The target was Immunity protein 50 from Jiangella.

Target sequence: MTPHSYAAFPSLHDVYLEDSWVLGVFPAEHEVTFRIEAVLTAAHPHYQPPKPGEQYCYALADLQIRSTAPIDHQLSGARPAVDRSGTSDLGNIDTFRPTGPSTWELRGDWGAVTVQHPHVDLALRGTTP

Starting antibody Fv, numbered sequentially along each chain: VH: EVHLLESGGNLVQPGGSLRLSCAASGFSFRSRIMSWVRQAPGKGLEWVSGVNADGSETDYADAVKGRFTITRDNSKNTLYLQMNSLRAEDTAIYYCAKGMSRTITGPFSSWGQGTLVTVSS VL: DIQMTQSPSSLSASVGDRVTITCQASQDIDDYLAWYQQKPGKAPELRIYDATTLFTGVPSRFSGSGSGTDFTFTISSLQPEDIATYYCQQYDESPLTFGPGTKVDIK

Modelled complex:
Amino acid sequence: MTPHSYAAFPSLHDVYLEDSWVLGVFPAEHEVTFRIEAVLTAAHPHYQPPKPGEQYCYALADLQIRSTAPIDHQLSGARPAVDRSGTSDLGNIDTFRPTGPSTWELRGDWGAVTVQHPHVDLALRGTTP
Amino acid sequence: EVHLLESGGNLVQPGGSLRLSCAASGFSFRSRIMSWVRQAPGKGLEWVSGVNADGSETDYADAVKGRFTITRDNSKNTLYLQMNSLRAEDTAIYYCAKGMSRTITGPFSSWGQGTLVTVSS
Amino acid sequence: DIQMTQSPSSLSASVGDRVTITCQASQDIDDYLAWYQQKPGKAPELRIYDATTLFTGVPSRFSGSGSGTDFTFTISSLQPEDIATYYCQQYDESPLTFGPGTKVDIK
Repeated sequence: MTPHSYAAFPSLHDVYLEDSWVLGVFPAEHEVTFRIEAVLTAAHPHYQPPKPGEQYCYALADLQIRSTAPIDHQLSGARPAVDRSGTSDLGNIDTFRPTGPSTWELRGDWGAVTVQHPHVDLALRGTTP
Repeated sequence: EVHLLESGGNLVQPGGSLRLSCAASGFSFRSRIMSWVRQAPGKGLEWVSGVNADGSETDYADAVKGRFTITRDNSKNTLYLQMNSLRAEDTAIYYCAKGMSRTITGPFSSWGQGTLVTVSS
Repeated sequence: DIQMTQSPSSLSASVGDRVTITCQASQDIDDYLAWYQQKPGKAPELRIYDATTLFTGVPSRFSGSGSGTDFTFTISSLQPEDIATYYCQQYDESPLTFGPGTKVDIK
């Protein structure tokens, strides 16, 4: 039994969003796209053994959330935090859960997105260089 | 919602030891760099120690090196600070602080409410 | 170690006033600078990071500017709930260091 509310979306089966890293957030009126390094579990069809030194299988992906209703977003306008190595990210998707009968919310250090009747897809971007 | 809860602060004699804990929830603890930051009564903030996500790299402020040890248990979502050879100047509120990034220690996006350590004879 | 200074050490202003706090680093820290607000009896809260970026949920009256060694934190219209001590912090290199703080009161 999975404790994750977002397991309700078939495209997110066998994905751990809380451990996935957000690389960008691209809002539009009826769609928001999260560019992520998605954590795939061993049951995921595209699972590969973790690279040396990594705890998880990470796959570059676009998490696309669409709705016929306008999507409400409260984004910080954040630029990714950049260390001296040039690596950057906007943190994780800390939660993706229902907040009402058909209303879902995503939250993290990058902000919040509230969506009515979401349609959720995860599009893997293939092999990451 | 991110939640950090410190515990273990107490009154101790100089030379004594304490172990602080920080229970974490609402975020991927195992993915984040974590730190301890302290604040002496009426004074400013002082970074004490940090540890990377898997616990393999630690760092310490000069004032506490050799006396304090930061550890983490990712299976329990808990950060620890072992404090030995305590001195009066270690008296402070000790905060658990969550980093924003997997690769750099700061900045600190979330803080606990702190636990008070008093070192007095 | 990178030393951080802040000015002024304290100030009092009226509701609606523009408040400016400065922070100076002893060496170039690029934009690896954060501003925290600490209300009396509470933990610090992040307001600005990367010198100019507003943290999520922070009111737009707060802003930050600067790079290198000289940084400014501004409250465009001071509100009663902004009574706090404000700290800058560099995270360019270890050990991470904070400024001494600026206490802001309403007169």

All structures and binding effects described here were computed, not measured.

## Variant 1: VH 30

The first mutation was VH arginine 30 to tyrosine, in CDR-H1. The arginine formed a salt bridge with target Asp19 and both hydrogen-bonded to and rested against target Tyr56. As modeled, the mutation severely impaired binding, and the starting design remained the incumbent. No reliable pose emerged, so the cause was uncertain, although a rigid ring may have fit poorly where a flexible chain had been.

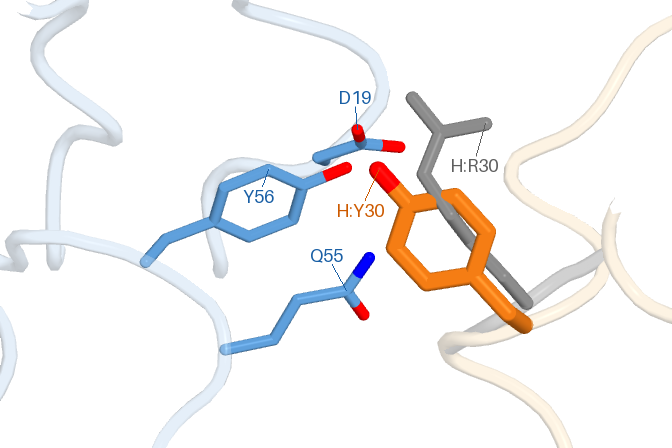
VH arginine 30 to tyrosine, overlaid on the earlier pose near target Asp19 and Tyr56, with the old side chain gray, the new one orange and target residues blue. Only one of the repeated predictions is pictured each time, with dashes for its possible hydrogen bonds; the description keeps to bonds found in a majority of the models.

## Variant 2: VL 92

VL aspartate 92 to tyrosine replaced a CDR-L3 residue that formed a salt bridge with target Arg84. It was likely a wash, and the incumbent stayed. The tyrosine found no lasting partner, suggesting that the bridge had contributed little.

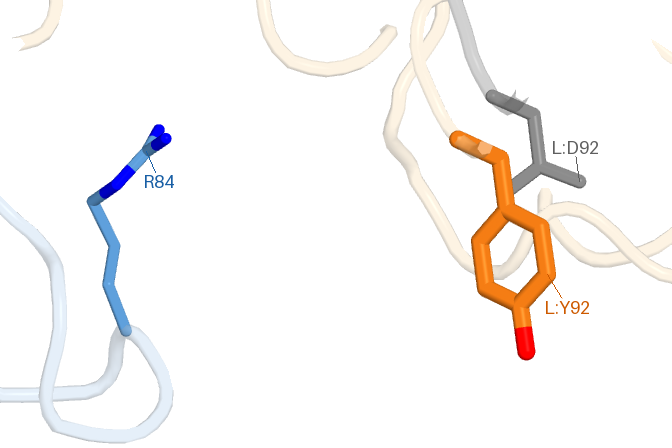
VL aspartate 92 to tyrosine, beside target Arg84.

## Variant 3: VL 31

VL aspartate 31 to glutamate lengthened a CDR-L1 side chain with no consistent target contact. The variant was predicted to associate about as readily as the incumbent and was set aside. Glutamate made no lasting contact either, and a new hydrogen bond from VL Tyr32 to the backbone of target Asp83 brought no evident benefit.

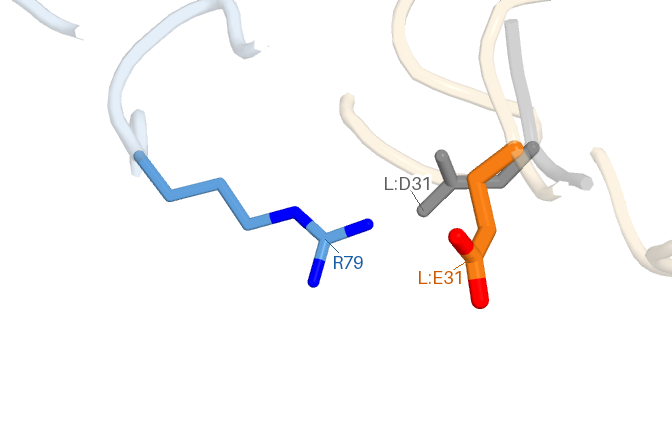
VL aspartate 31 to glutamate, near target Arg79.

## Variant 4: VH 31 and 99

VH serine 31 to valine, in CDR-H1, came with VH glycine 99 to leucine, in CDR-H3. The serine lay against target Trp21, while the glycine had no regular partner. The pair was expected to improve binding and became the incumbent.

Valine covered target Asp19 as well as Trp21, and leucine stayed out of contact. VH Arg102 also settled against target Thr87, and VL Tyr49 hydrogen-bonded to the backbone of target Arg79. A nonpolar branch plausibly suited the tryptophan ring, but leucine may also have helped by shaping its loop.

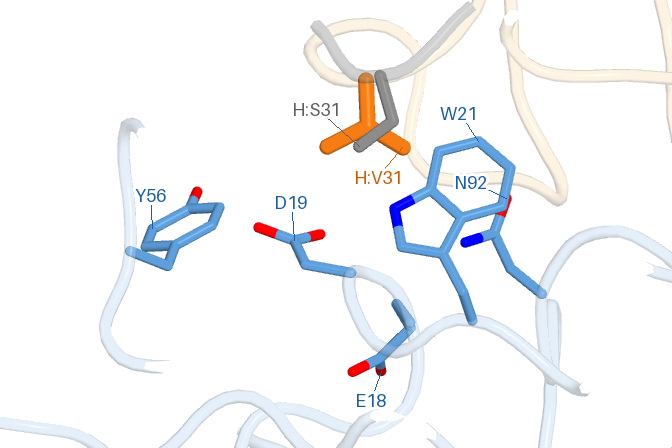
VH serine 31 to valine, among target Asp19, Trp21 and Tyr56.

## Variant 5: VH 30 and VL 29

VH arginine 30 to glycine removed the side chain that engaged target Asp19 and Tyr56. VL isoleucine 29 to aspartate changed a CDR-L1 residue that grazed target Arg84. The target was predicted to be bound about as well as by the incumbent, which was retained.

Glycine only brushed target Gln55, and aspartate made no lasting contact. VH Thr103 lost target Asp83, while VH Arg32, Met100 and Arg102 gained contacts that may have compensated. Since the arginine could be spared here, the earlier tyrosine's trouble probably lay in its bulk.

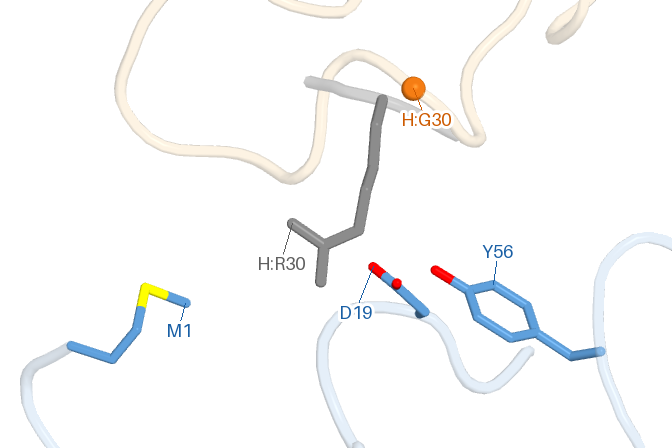
VH arginine 30 to glycine, near target Asp19 and Tyr56.

## Variant 6: VH 100 and VL 29

VH methionine 100 to arginine was combined with VL isoleucine 29 to tyrosine. The methionine, in CDR-H3, rested on target Asp109, and the isoleucine grazed target Arg84. The modeled complex was less stable, so neither mutation was kept.

Arginine skimmed target Asp89 and Asp109 without forming a salt bridge, and tyrosine found no partner. The hydrogen bonds from VH Thr103 and VL Tyr49 disappeared. An unpaired charge may have been costly, though either mutation could have been responsible.

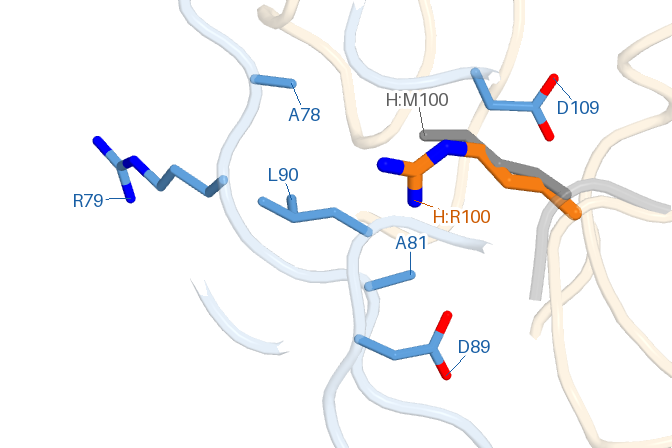
VH methionine 100 to arginine, near target Ala81, Asp89, Leu90 and Asp109.

## Variant 7: VH 98

VH lysine 98 to arginine altered a CDR-H3 residue that formed a salt bridge with target Asp109. In the model it enhanced binding, and this variant became the incumbent.

Arginine bridged both target Asp94 and Asp109, and VH Arg32 also gained a bridge to target Asp94. The broad guanidinium group probably spanned the two carboxylates better than lysine's single amino group could.

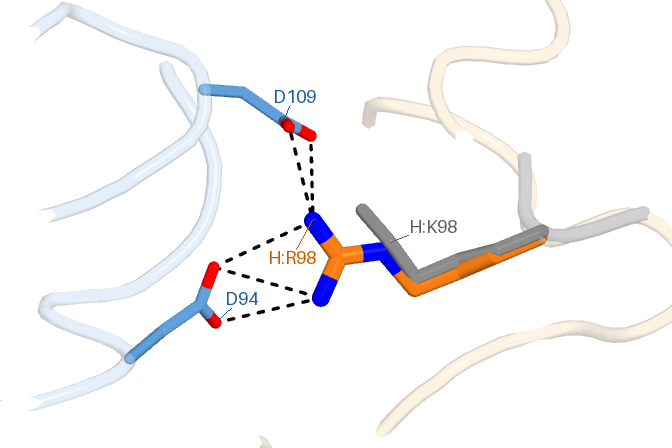
VH lysine 98 to arginine, with target Asp94 and Asp109.

## Variant 8: VH 103

VH threonine 103 to glutamate replaced a CDR-H3 residue that hydrogen-bonded to target Asp83 and lay against both it and target Thr87. The predicted result was neither gain nor setback, and the incumbent stood.

Glutamate lost these contacts, perhaps repelled by the aspartate, and VL Tyr32 and Tyr49 lost some of theirs. The contacts did not explain why this cost so little.

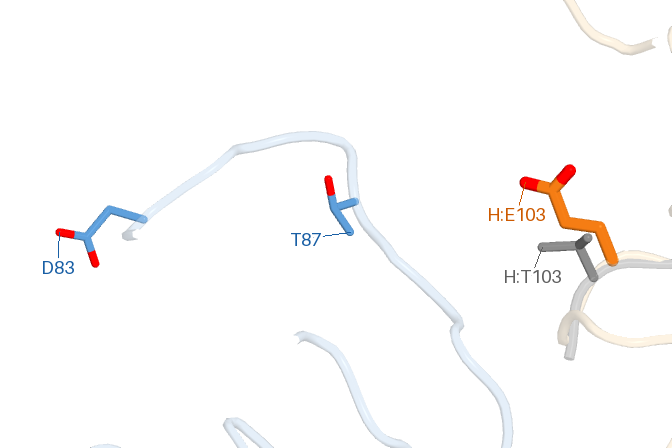
VH threonine 103 to glutamate, near target Asp83 and Thr87.

## Variant 9: VH 26 and 103, VL 54

This variant combined VH glycine 26 to tyrosine, VH threonine 103 to alanine and VL leucine 54 to glutamate. The glycine (CDR-H1) grazed target Asp94 and Thr95, the threonine engaged target Asp83 and Thr87, and the leucine (CDR-L2) grazed target Ser76. The variant was predicted to associate more readily and took over as incumbent.

Tyrosine added a faint contact with target Arg97, and glutamate one with target Gly77. Alanine still touched target Asp83, which gained a hydrogen bond from the backbone of VH Ile104. The smaller side chain may have let the loop approach, but no mutation could be credited alone.

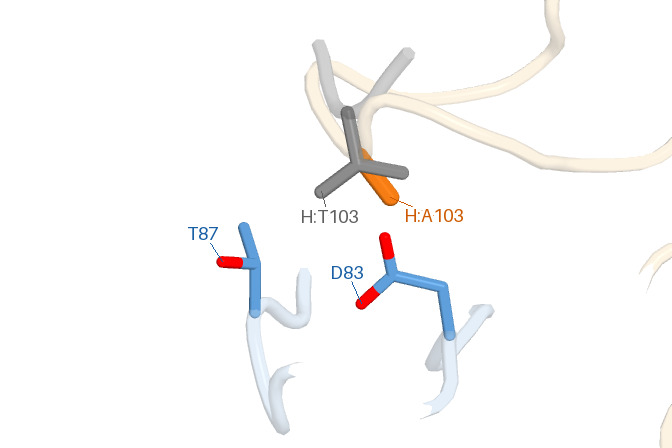
VH threonine 103 to alanine, near target Asp83 and Thr87.

## Variant 10: VH 53

VH alanine 53 to glycine trimmed a CDR-H2 residue with no regular target contact. It was expected to leave binding as it was and was not adopted. Glycine made no contact either, so the methyl group probably mattered little.

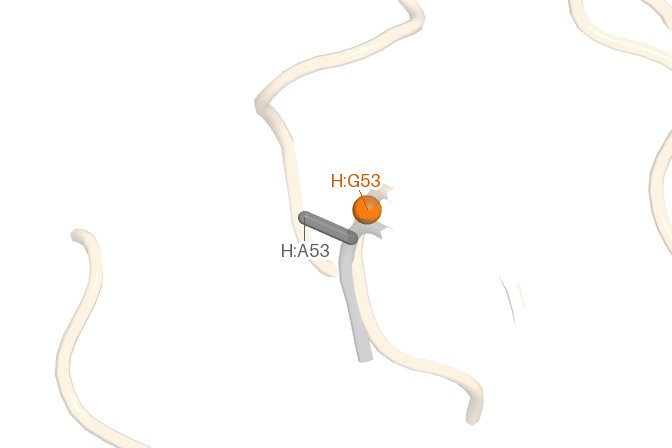
VH alanine 53 to glycine, with no target residue close enough to draw.

## Variant 11: VH 28, VL 29 and 32

The mutations were VH serine 28 to arginine, VL isoleucine 29 to tyrosine and VL tyrosine 32 to phenylalanine. The serine (CDR-H1) touched target Glu18 and hydrogen-bonded to target Asp19, while the isoleucine now had no lasting contact. The tyrosine (CDR-L1) lay along target Val82, Asp83 and Arg84 and hydrogen-bonded to the Asp83 backbone. The target was predicted to be bound worse than by the incumbent, which stayed.

Arginine formed salt bridges with target Glu18 and Asp19, and VL Tyr29 brushed target Arg84. Phenylalanine kept the packing but, lacking a hydroxyl, lost the hydrogen bond. That loss may have outweighed the new bridges, although VL Tyr29 had now appeared in two setbacks.

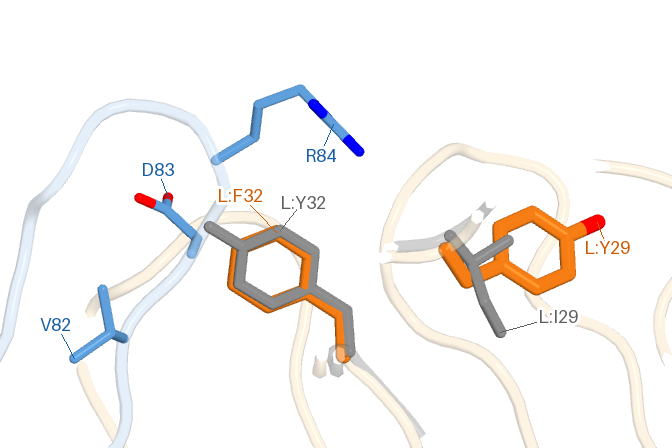
VL tyrosine 32 to phenylalanine and isoleucine 29 to tyrosine, beside target Val82, Asp83 and Arg84.

## Variant 12: VH 28 and VL 50

VH serine 28 to phenylalanine accompanied VL aspartate 50 to glutamate. The serine engaged target Glu18 and Asp19, and the aspartate (CDR-L2) skimmed target Pro80, Ala81 and Val82. The computed complex was far less stable, and both mutations were dropped.

Phenylalanine lay against target Pro3 and Glu18 but lost the bond to Asp19. Glutamate gained a salt bridge with target Arg79 and hydrogen bonds with target Arg79 and Val82. A large ring at a small polar site was the likelier culprit, though it was not tested alone.

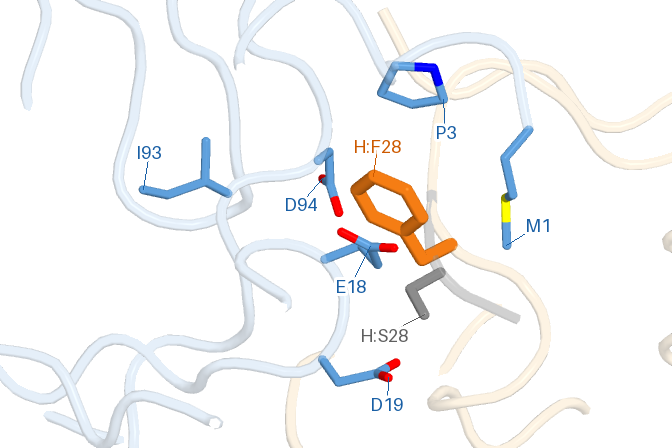
VH serine 28 to phenylalanine, near target Pro3, Glu18 and Asp19.

## Variant 13: VH 57

VH glutamate 57 to threonine removed a CDR-H2 charge with no regular target partner. Modeled binding appeared unaffected, and the incumbent remained. Threonine also stayed clear of the target, and a new salt bridge between VH Arg30 and target Glu18 apparently added little.

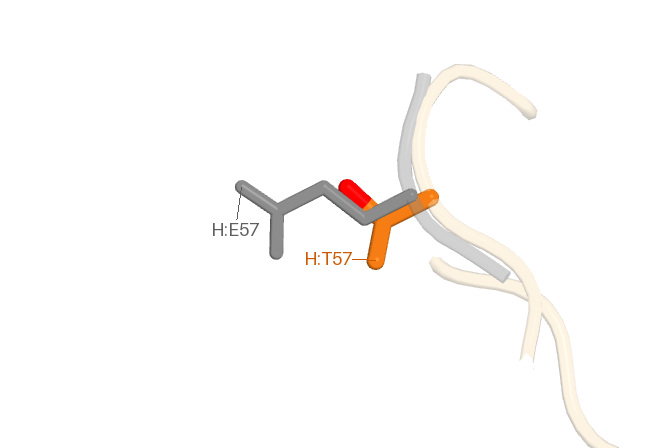
VH glutamate 57 to threonine, with no target residue within drawing range.

## Variant 14: VH 100 and 102

VH methionine 100 to asparagine and VH arginine 102 to histidine both fell in CDR-H3. The methionine rested on target Asp109. The arginine lay against target Trp21 and Thr87 and formed salt bridges with target Glu37 and Asp89. The pair was likely a major setback and was discarded.

Histidine kept the packing and a hydrogen bond to target Asp89 but neither bridge, while asparagine only grazed target Asp109. VH Ile104 lost its bond to target Asp83. Shorter and mostly uncharged, histidine probably could not satisfy both acids, though asparagine may have shared the blame.

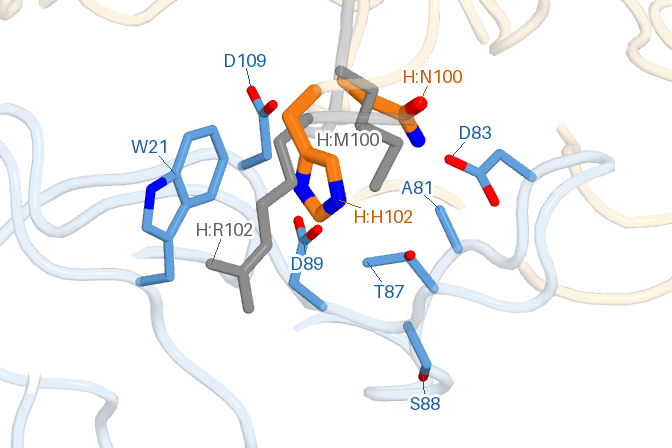
VH arginine 102 to histidine and methionine 100 to asparagine, among target Trp21, Thr87, Asp89 and Asp109.

## Variant 15: VL 50

VL aspartate 50 to phenylalanine changed the residue skimming target Pro80, Ala81 and Val82. The variant was predicted to associate about as readily as the incumbent and was not kept. The ring settled against target Arg79, and VH Arg30 again bridged to target Glu18. This position seemed to accept bulk without rewarding it.

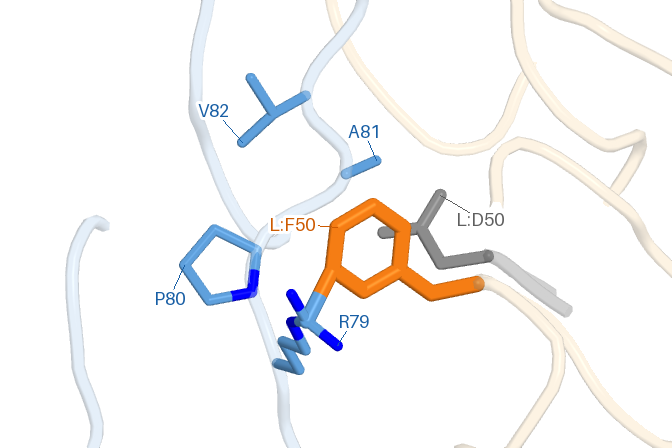
VL aspartate 50 to phenylalanine, near target Arg79, Pro80, Ala81 and Val82.

## Variant 16: VH 31, 98 and 100

This variant combined VH valine 31 to alanine, VH arginine 98 to lysine and VH methionine 100 to arginine. The valine covered target Asp19, Trp21 and Tyr56, the arginine bridged target Asp94 and Asp109, and the methionine rested on target Asp109. The set was expected to weaken binding greatly, and the incumbent held.

No dependable pose was found, so contacts offered no explanation. Returning to lysine reversed an earlier gain, and the other two mutations may have added to the damage.

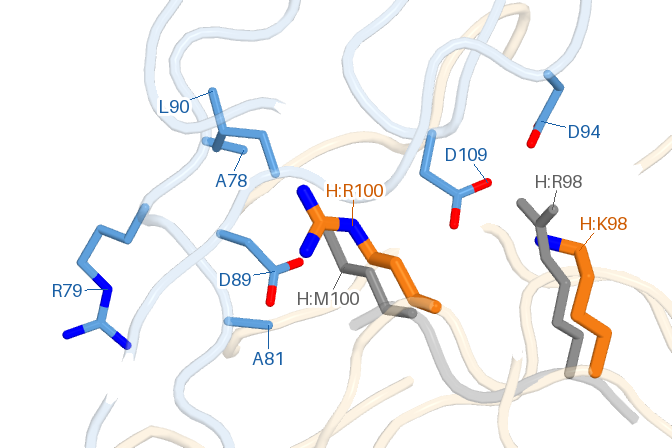
VH methionine 100 to arginine and arginine 98 to lysine, near target Asp89, Asp94 and Asp109.

## Variant 17: VH 109 and VL 91

VH serine 109 to arginine (CDR-H3) came with VL tyrosine 91 to phenylalanine (CDR-L3). The serine touched and hydrogen-bonded to target Asp109, and the tyrosine grazed target Val82. The target was predicted to be bound less well, so the incumbent stayed.

Arginine formed a salt bridge with target Asp109, and phenylalanine still grazed target Val82. However, VH Phe27 lost target Asp94, and VH Ser28 traded its bond to target Asp19 for other contacts. A further arginine at an aspartate already paired with VH Arg32 and Arg98 may have shifted the pose, though its effect was not isolated.

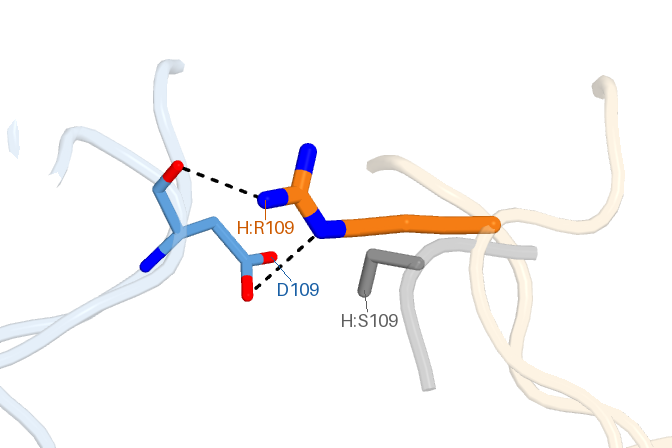
VH serine 109 to arginine, beside target Asp109.

## The final design

Variant 9 was the best overall, predicted to bind far better than the start, with a confidently modeled interface. It carried VH Tyr26, Val31, Arg98, Leu99 and Ala103, and VL Glu54.

Final sequence: VH: EVHLLESGGNLVQPGGSLRLSCAASYFSFRVRIMSWVRQAPGKGLEWVSGVNADGSETDYADAVKGRFTITRDNSKNTLYLQMNSLRAEDTAIYYCARLMSRAITGPFSSWGQGTLVTVSS VL: DIQMTQSPSSLSASVGDRVTITCQASQDIDDYLAWYQQKPGKAPELRIYDATTEFTGVPSRFSGSGSGTDFTFTISSLQPEDIATYYCQQYDESPLTFGPGTKVDIK

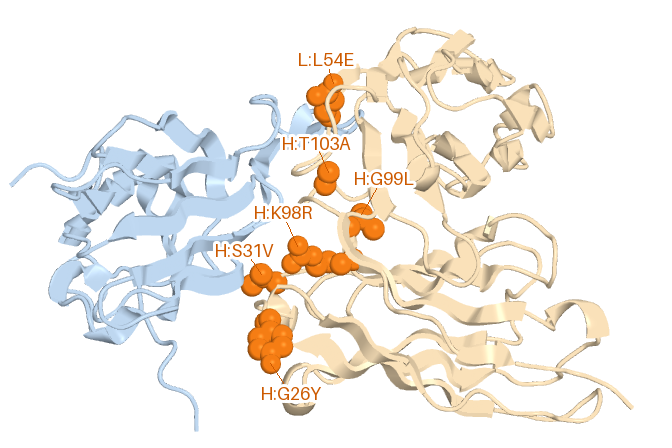
The final complex, with the target pale blue, the binder pale orange and the side chains that differ from the start as orange spheres.

## What the target wanted

The predictions favored arginines that each reached two target acids: VH Arg32 and Arg98 at Asp94 and Asp109, and VH Arg102 at Glu37 and Asp89. Only VH Arg98 was shown to help on its own. The favored design also placed nonpolar side chains at VH 31, against target Trp21, and at VH 100, against target Asp109. It kept a small hydrogen-bonding residue at VH 28 for target Asp19, and met target Asp83 with VL Tyr32, a small residue at VH 103 and the backbone of VH Ile104.

The predictions argued against an aromatic ring at VH 30 and, less firmly because the mutations came in groups, against bulk at VH 28, tyrosine at VL 29, polar replacements at VH 100 and histidine at VH 102. Changes at VH 53 and 57 and VL 31 and 92 made little difference. Although the site was acidic, added positive charge was not enough: variants with new arginines at VH 28, 100 or 109 were all predicted to bind worse, even when they formed new salt bridges.